The target is a cystatin domain-containing protein from Acinetobacter, or possibly one domain of it. Its site runs from the end of a helix through a loop to the neighbouring strands, and the binder is a 91-residue helical minibinder. All structures are computed, and every effect on binding comes from a model's assessment of the interface, not from measurement.

Target sequence: MNHAVGAWSAKKTPLLGSPVWKTFDEIFSKLLGCEYTLTAYYEQVVAGTHYCFEVEVKPIYPNAVNTTKWALVFKPLEGAAVLEGFYDTLPIK

Starting binder: MSEEAKKILRKVFPNEAEFQMAVQAAEQGGLSEEQALLHLKLVKLYEEGKFDEIKKVVKENPELAEEIIEIGEGNSGMEDMYNYVEEILNQ

At the start, the binder's second helix lies against target F28, L31, L83 and F86, while several parts of the binder surround the target's loop residue L32.

## Round 1: F13L, A22Q, G72S

With F13L, A22Q and G72S introduced, the binder's predicted affinity rises. In helix 2, Q22 hydrogen-bonds to the backbone of target K30 and rests against target L31, which alanine only grazed. L13 gives up the phenylalanine's contact with K30, and S72, like glycine, just brushes target L32. Elsewhere, binder Q24 meets target F86, while backbone hydrogen bonds to target L83 and L32 disappear. Glutamine's reach may help, though its effect is not isolated. All three mutations carry forward.

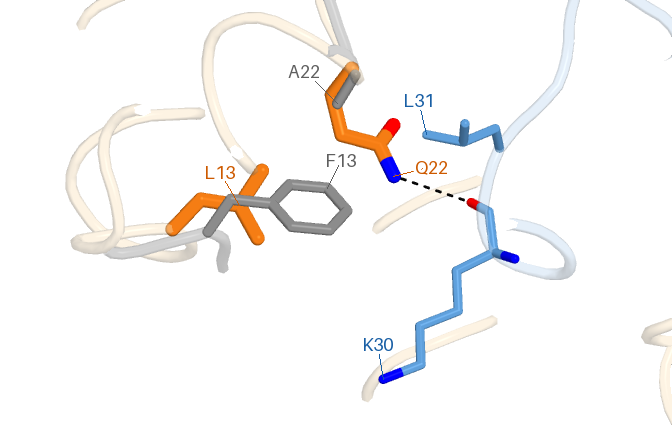
A22Q and F13L near target K30 and L31, with old side chains gray, new ones orange and target residues blue. Here and below, any dashes link polar atoms that lie close in one sampled model; the text counts only contacts that most of the models share.

## Round 2: K11E

K11E probably leaves the binder holding the target about as tightly, by prediction. Neither residue at this helix 1 position makes a lasting target contact, which may explain why a charge reversal matters so little. Binder Q24 loses touch with target F86, and the mutation is not kept.

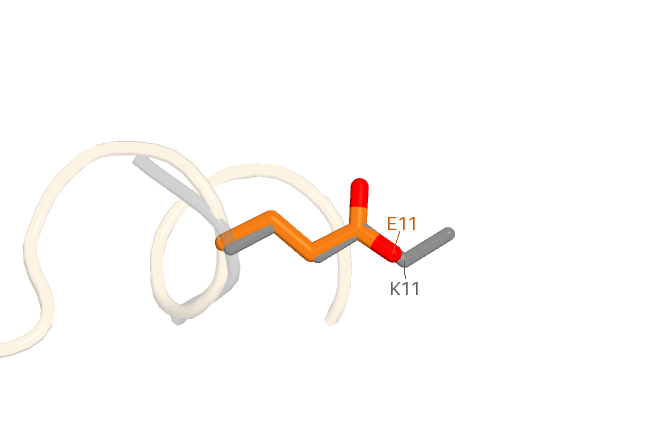
K11E, with no target residue near enough to draw.

## Round 3: N15D, A25G, L31P

In silico, the N15D, A25G, L31P variant's affinity falls far below that of the best design so far. No reliable complex emerges. Previously, binder N15 hydrogen-bonded to the backbone of target L83, A25 touched target L31, and the binder's own L31 lay against target L32. Aspartate lacks asparagine's side-chain donor, glycine can loosen a helix, and proline constrains a loop, so any of them could be responsible. None is kept.

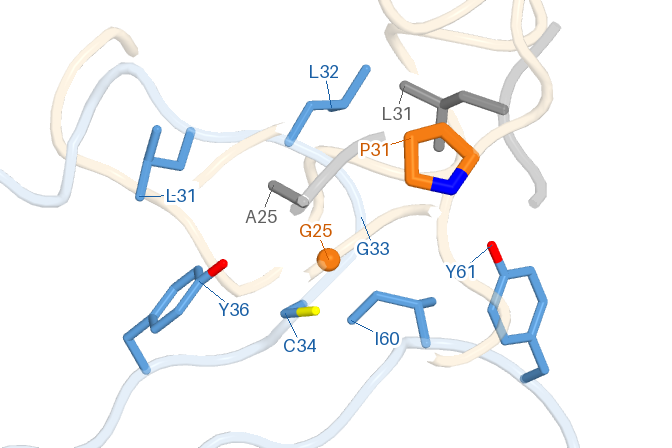
Binder L31P and A25G near target L31, L32 and Y36.

## Round 4: E18Q, Q22A

With E18Q and Q22A in place, predicted affinity drops sharply, and the binder's placement becomes uncertain. E18 only grazed target L83, whereas alanine at 22 cannot make glutamine's hydrogen bond to target K30. That loss may contribute, but the starting design also had A22, so it is unlikely to be the whole explanation. Both are discarded.

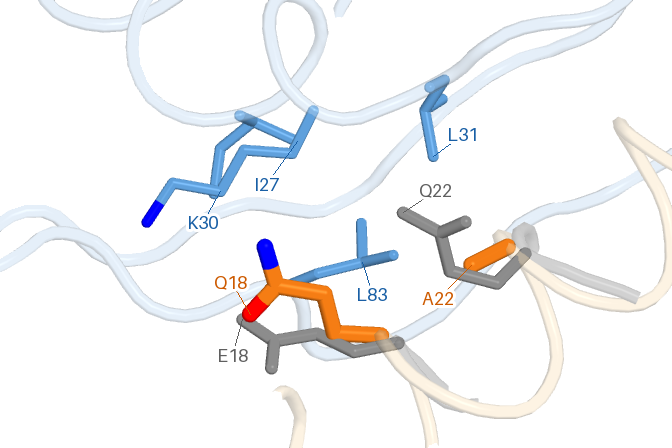
E18Q and Q22A near target I27, K30, L31 and L83.

## Round 5: M21L, Q22Y

M21L with Q22Y probably leaves the binder gripping the target more tightly, the model predicts. L21 occupies the same hydrophobic patch as methionine: target F28, L31, L83 and F86. Y22 keeps the contact with target L31 without the hydrogen bond to K30, so that bond appears dispensable.

Binder A25 now meets target Y36, and A26 regains its backbone hydrogen bond with target L32. Binder I68 slips away from L32, and K44 comes near the like-charged target K30. A less flexible leucine and a broad aromatic ring may seat helix 2 better. The pair carries forward.

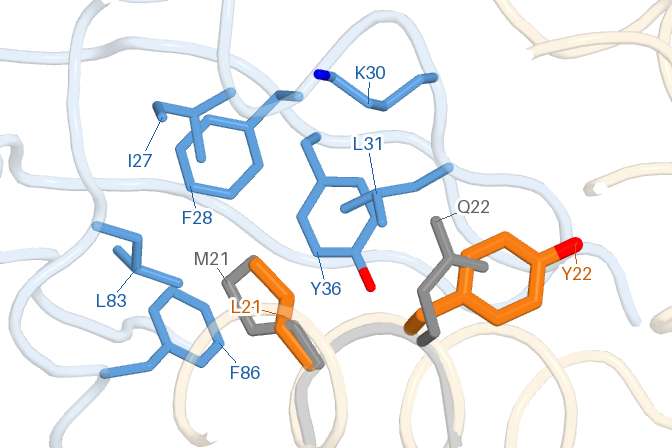
M21L and Q22Y among target F28, L31, L83 and F86.

## Round 6: H39I

In silico, H39I binds far more weakly than the best design so far. Histidine in helix 3 lay against target L32, and with isoleucine the model finds no dependable arrangement. Although a hydrophobic residue seems a natural partner for leucine, the flat ring's shape may matter more. H39 stays.

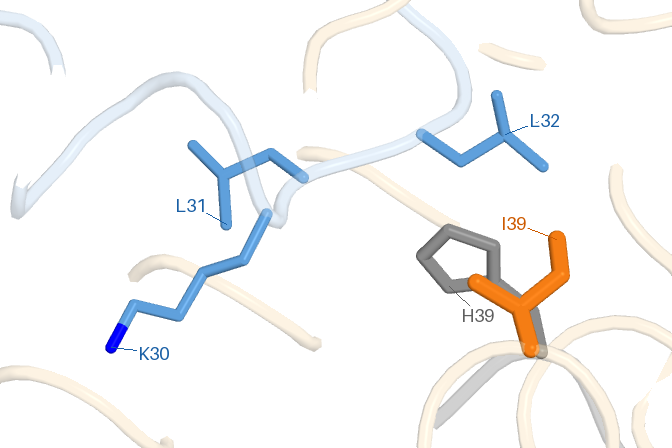
H39I, laid onto the earlier design's pose, near target K30, L31 and L32.

## Round 7: Q28G, E47S

With Q28G and E47S introduced, predicted affinity falls steeply. The binder also sits differently. Q28 lay against target C34 and P59, while G28 has no lasting contact. E47, in helix 3, formed a salt bridge with target K30, whereas S47 merely skims target L32. Either loss could have released the original arrangement, and neither mutation is kept.

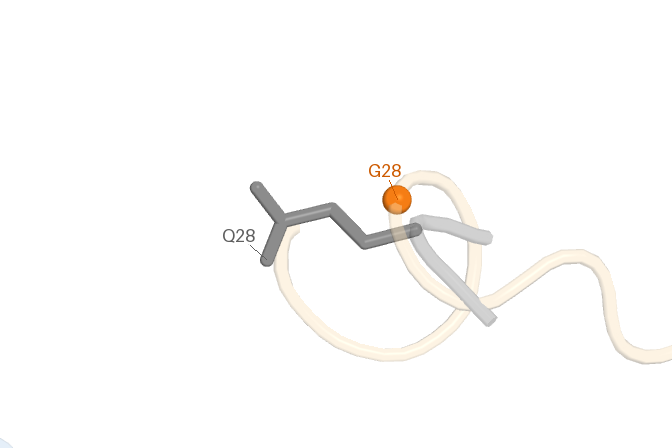
Q28G, with the old binder laid onto the new pose and no target residue near enough to draw.

## Round 8: E18H

E18H probably leaves the binder more tightly bound, according to the prediction. Glutamate rested against target L83. Histidine keeps that contact, lies against target I27 and hydrogen-bonds to its backbone. Binder Y22 also reaches target K30, and K44 no longer crowds that lysine.

This single mutation suggests that the helix end suits a ring that can both cover hydrophobic side chains and donate a hydrogen bond. H18 carries forward.

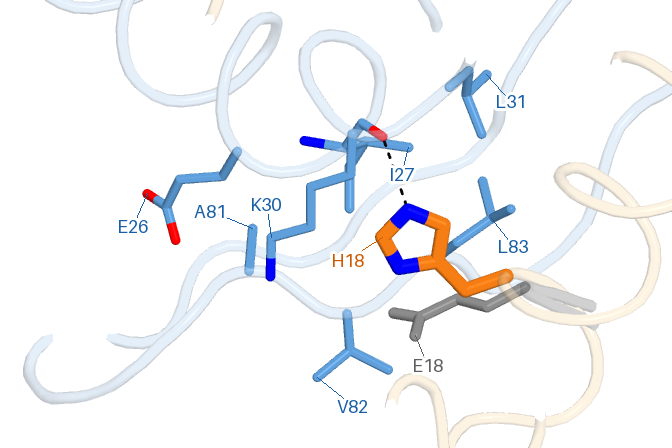
E18H near target I27, K30 and L83.

## Round 9: S72W

In silico, the S72W variant's affinity is far below that of the best design so far, with no trustworthy complex. Serine in helix 5 only brushed target L32. Both glycine and serine have been accommodated here, so tryptophan may simply need more room than there is. S72 stays.

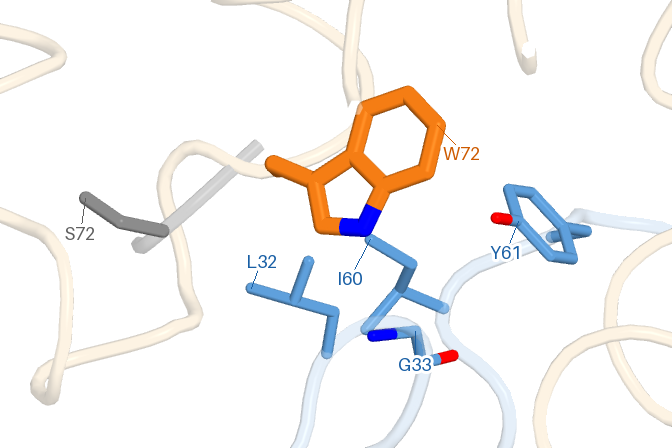
S72W near target L32, G33, I60 and Y61.

## Round 10: E47W

With E47W introduced, predicted affinity plunges, and the binder has no convincing placement. Tryptophan cannot preserve glutamate's salt bridge with target K30. Together with the variant carrying serine here, this suggests that the charge matters, although bulk may add to the cost. E47 stays.

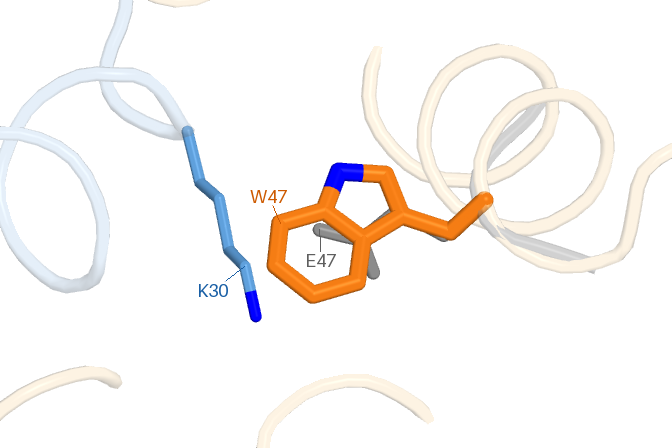
E47W, laid onto the earlier design's pose, beside target K30.

## Round 11: A17N, H39N

A17N with H39N probably leaves the binder much more loosely bound, in the model's estimate. Where alanine touched target L83, N17 contacts both L83 and E84 and hydrogen-bonds to their backbones. N39 still meets target L32, and binder Q24 reaches target F86.

However, binder H18 moves its hydrogen bond from target I27 to L83, N15 loses its bond to L83, and Y22 leaves target K30. The new bonds may displace more useful ones, or the missing ring at 39 may be the cost. Both mutations are discarded.

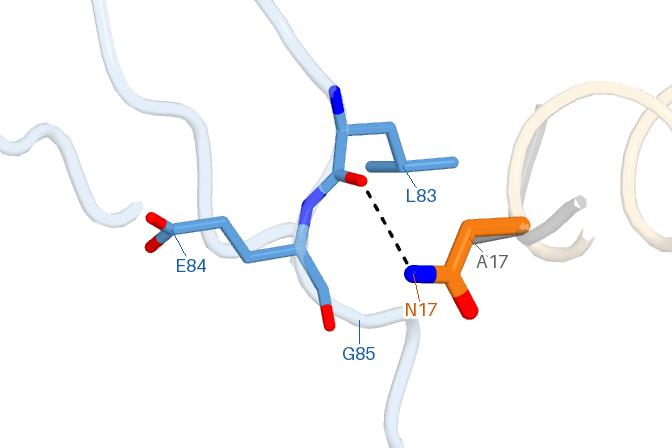
A17N near target L83, E84 and G85.

## Round 12: L40R, N75I, Y82F

In silico, the L40R, N75I, Y82F variant's affinity declines greatly from the best design so far. R40 hydrogen-bonds to the backbone of target K30, which leucine only grazed. I75 settles against target C34 and I60, where asparagine skimmed the loop. F82 still brushes target L32 but no longer target L31.

Binder E47 and M78 come to rest against K30, while Y22 leaves it and H18 again loses its bond to target I27. Disturbing helix 2 may outweigh the gains, and arginine also brings positive charge near a lysine. None is kept.

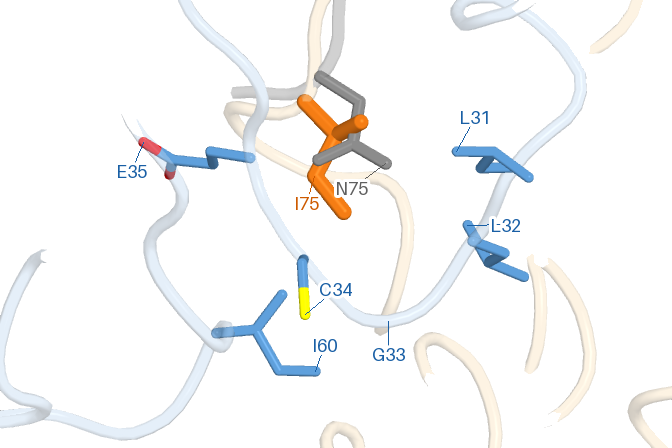
N75I near target L32, G33, C34 and I60.

## Round 13: A26G, V43R, S76D

With A26G, V43R and S76D introduced, predicted affinity falls a long way, and the model cannot settle on a complex. A26 shared a backbone hydrogen bond with target L32, V43 lay against target K30, and S76 grazed target S29 and Y36. Glycine could still make that bond but may loosen helix 2, and arginine may repel K30. The causes cannot be separated, and all three are dropped.

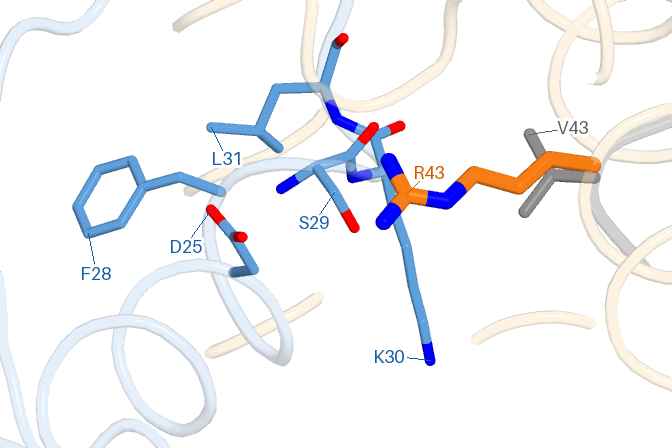
V43R, laid onto the earlier design's pose, near target S29, K30 and L31.

## Round 14: L21M, Q28G, E47I

L21M, Q28G and E47I probably leave the binder far less tightly bound, with no reliable placement predicted. Methionine occupied the patch around target F28 and F86 in earlier designs. Suspicion therefore falls more on removing Q28 from target C34 and breaking the salt bridge between E47 and target K30. None is kept.

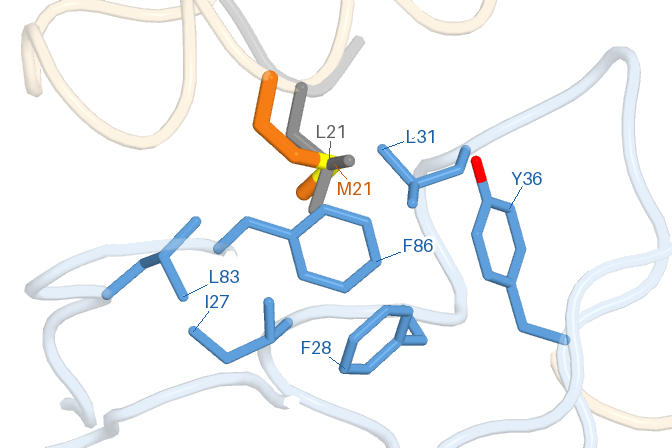
L21M, laid onto the earlier design's pose, among target F28, L31, L83 and F86.

## Round 15: A25V, L31T, I68M

In silico, the A25V, L31T, I68M variant binds much more weakly than the best design so far, and its position is unresolved. A25 lay against target Y36 and binder L31 against target L32, which I68 only skimmed. Valine may crowd the helix 2 interface, while threonine, like proline earlier, may cover L32 less well. All three are discarded.

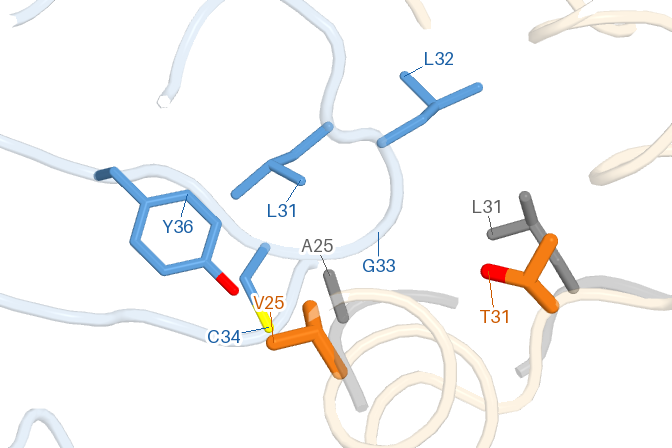
Binder A25V and L31T, laid onto the earlier design's pose, near target L32, C34 and Y36.

## Round 16: H18N

With H18N introduced, predicted affinity drops heavily, and no dependable complex remains. Asparagine can donate a hydrogen bond, but it may lack the reach and flat surface that histidine offers target I27 and L83. Glutamine also appeared in a much weaker predicted binder, though why glutamate was tolerated remains unexplained. H18 stays.

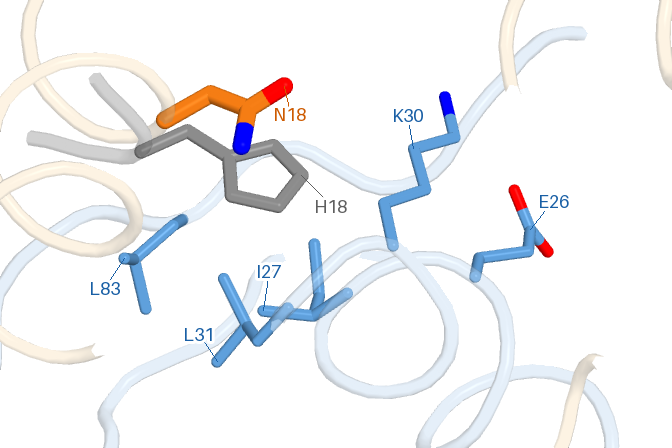
H18N, laid onto the earlier design's pose, near target I27, K30 and L83.

## Round 17: G29V, Y82F

G29V with Y82F probably leaves the binder holding on much less tightly, and the prediction gives no clear placement. G29, in helix 2, grazed target G33 and I60, where valine may not fit. Y82, in helix 6, brushed target L31 and L32. Losing its hydroxyl could also matter, since Y82F featured in round 12 too. Neither is kept.

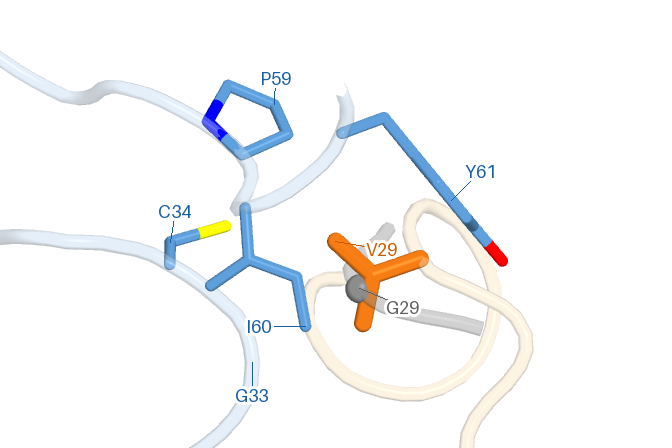
G29V, laid onto the earlier design's pose, near target G33, P59 and I60.

## The overall design

The best design is the one from round 8, carrying F13L, E18H, M21L, A22Y and G72S relative to the start. Its predicted binding is far better than the starting binder's, and its interface is modelled with confidence.

Final binder: MSEEAKKILRKVLPNEAHFQLYVQAAEQGGLSEEQALLHLKLVKLYEEGKFDEIKKVVKENPELAEEIIEISEGNSGMEDMYNYVEEILNQ

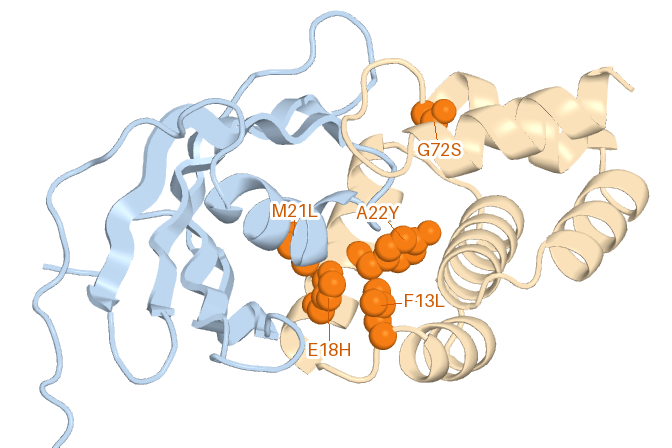
The whole final complex, with the target pale blue, the binder pale orange and side chains that differ from the start as orange spheres.

## What the target wants

The predictions favor a binder helix laid across the target's hydrophobic patch. Leucine at binder position 21 covers target F28, L31, L83 and F86, and tyrosine at 22 lies against target K30 and L31. Histidine at 18 covers target I27 and L83 while bonding to the I27 backbone, and N15 bonds to the L83 backbone.

At the loop, they favor enclosing target L32 with binder L31, H39 and I71, alongside a backbone hydrogen bond from A26. Target K30 is paired with acidic E47 and hydrophobic V43, while Q28 covers target C34. Single mutations support H18, H39, E47 and a small residue at 72 most directly. Keeping binder positions 17, 25, 26 and 29 small is a more tentative preference.

The predictions disfavor great bulk at 72, replacing the rings at 18 and 39, and removing the acid at 47. Less certainly, they argue against new glycines in helix 2, positive charge near target K30, and extra hydrogen bonds gained at the expense of H18's hold on target I27.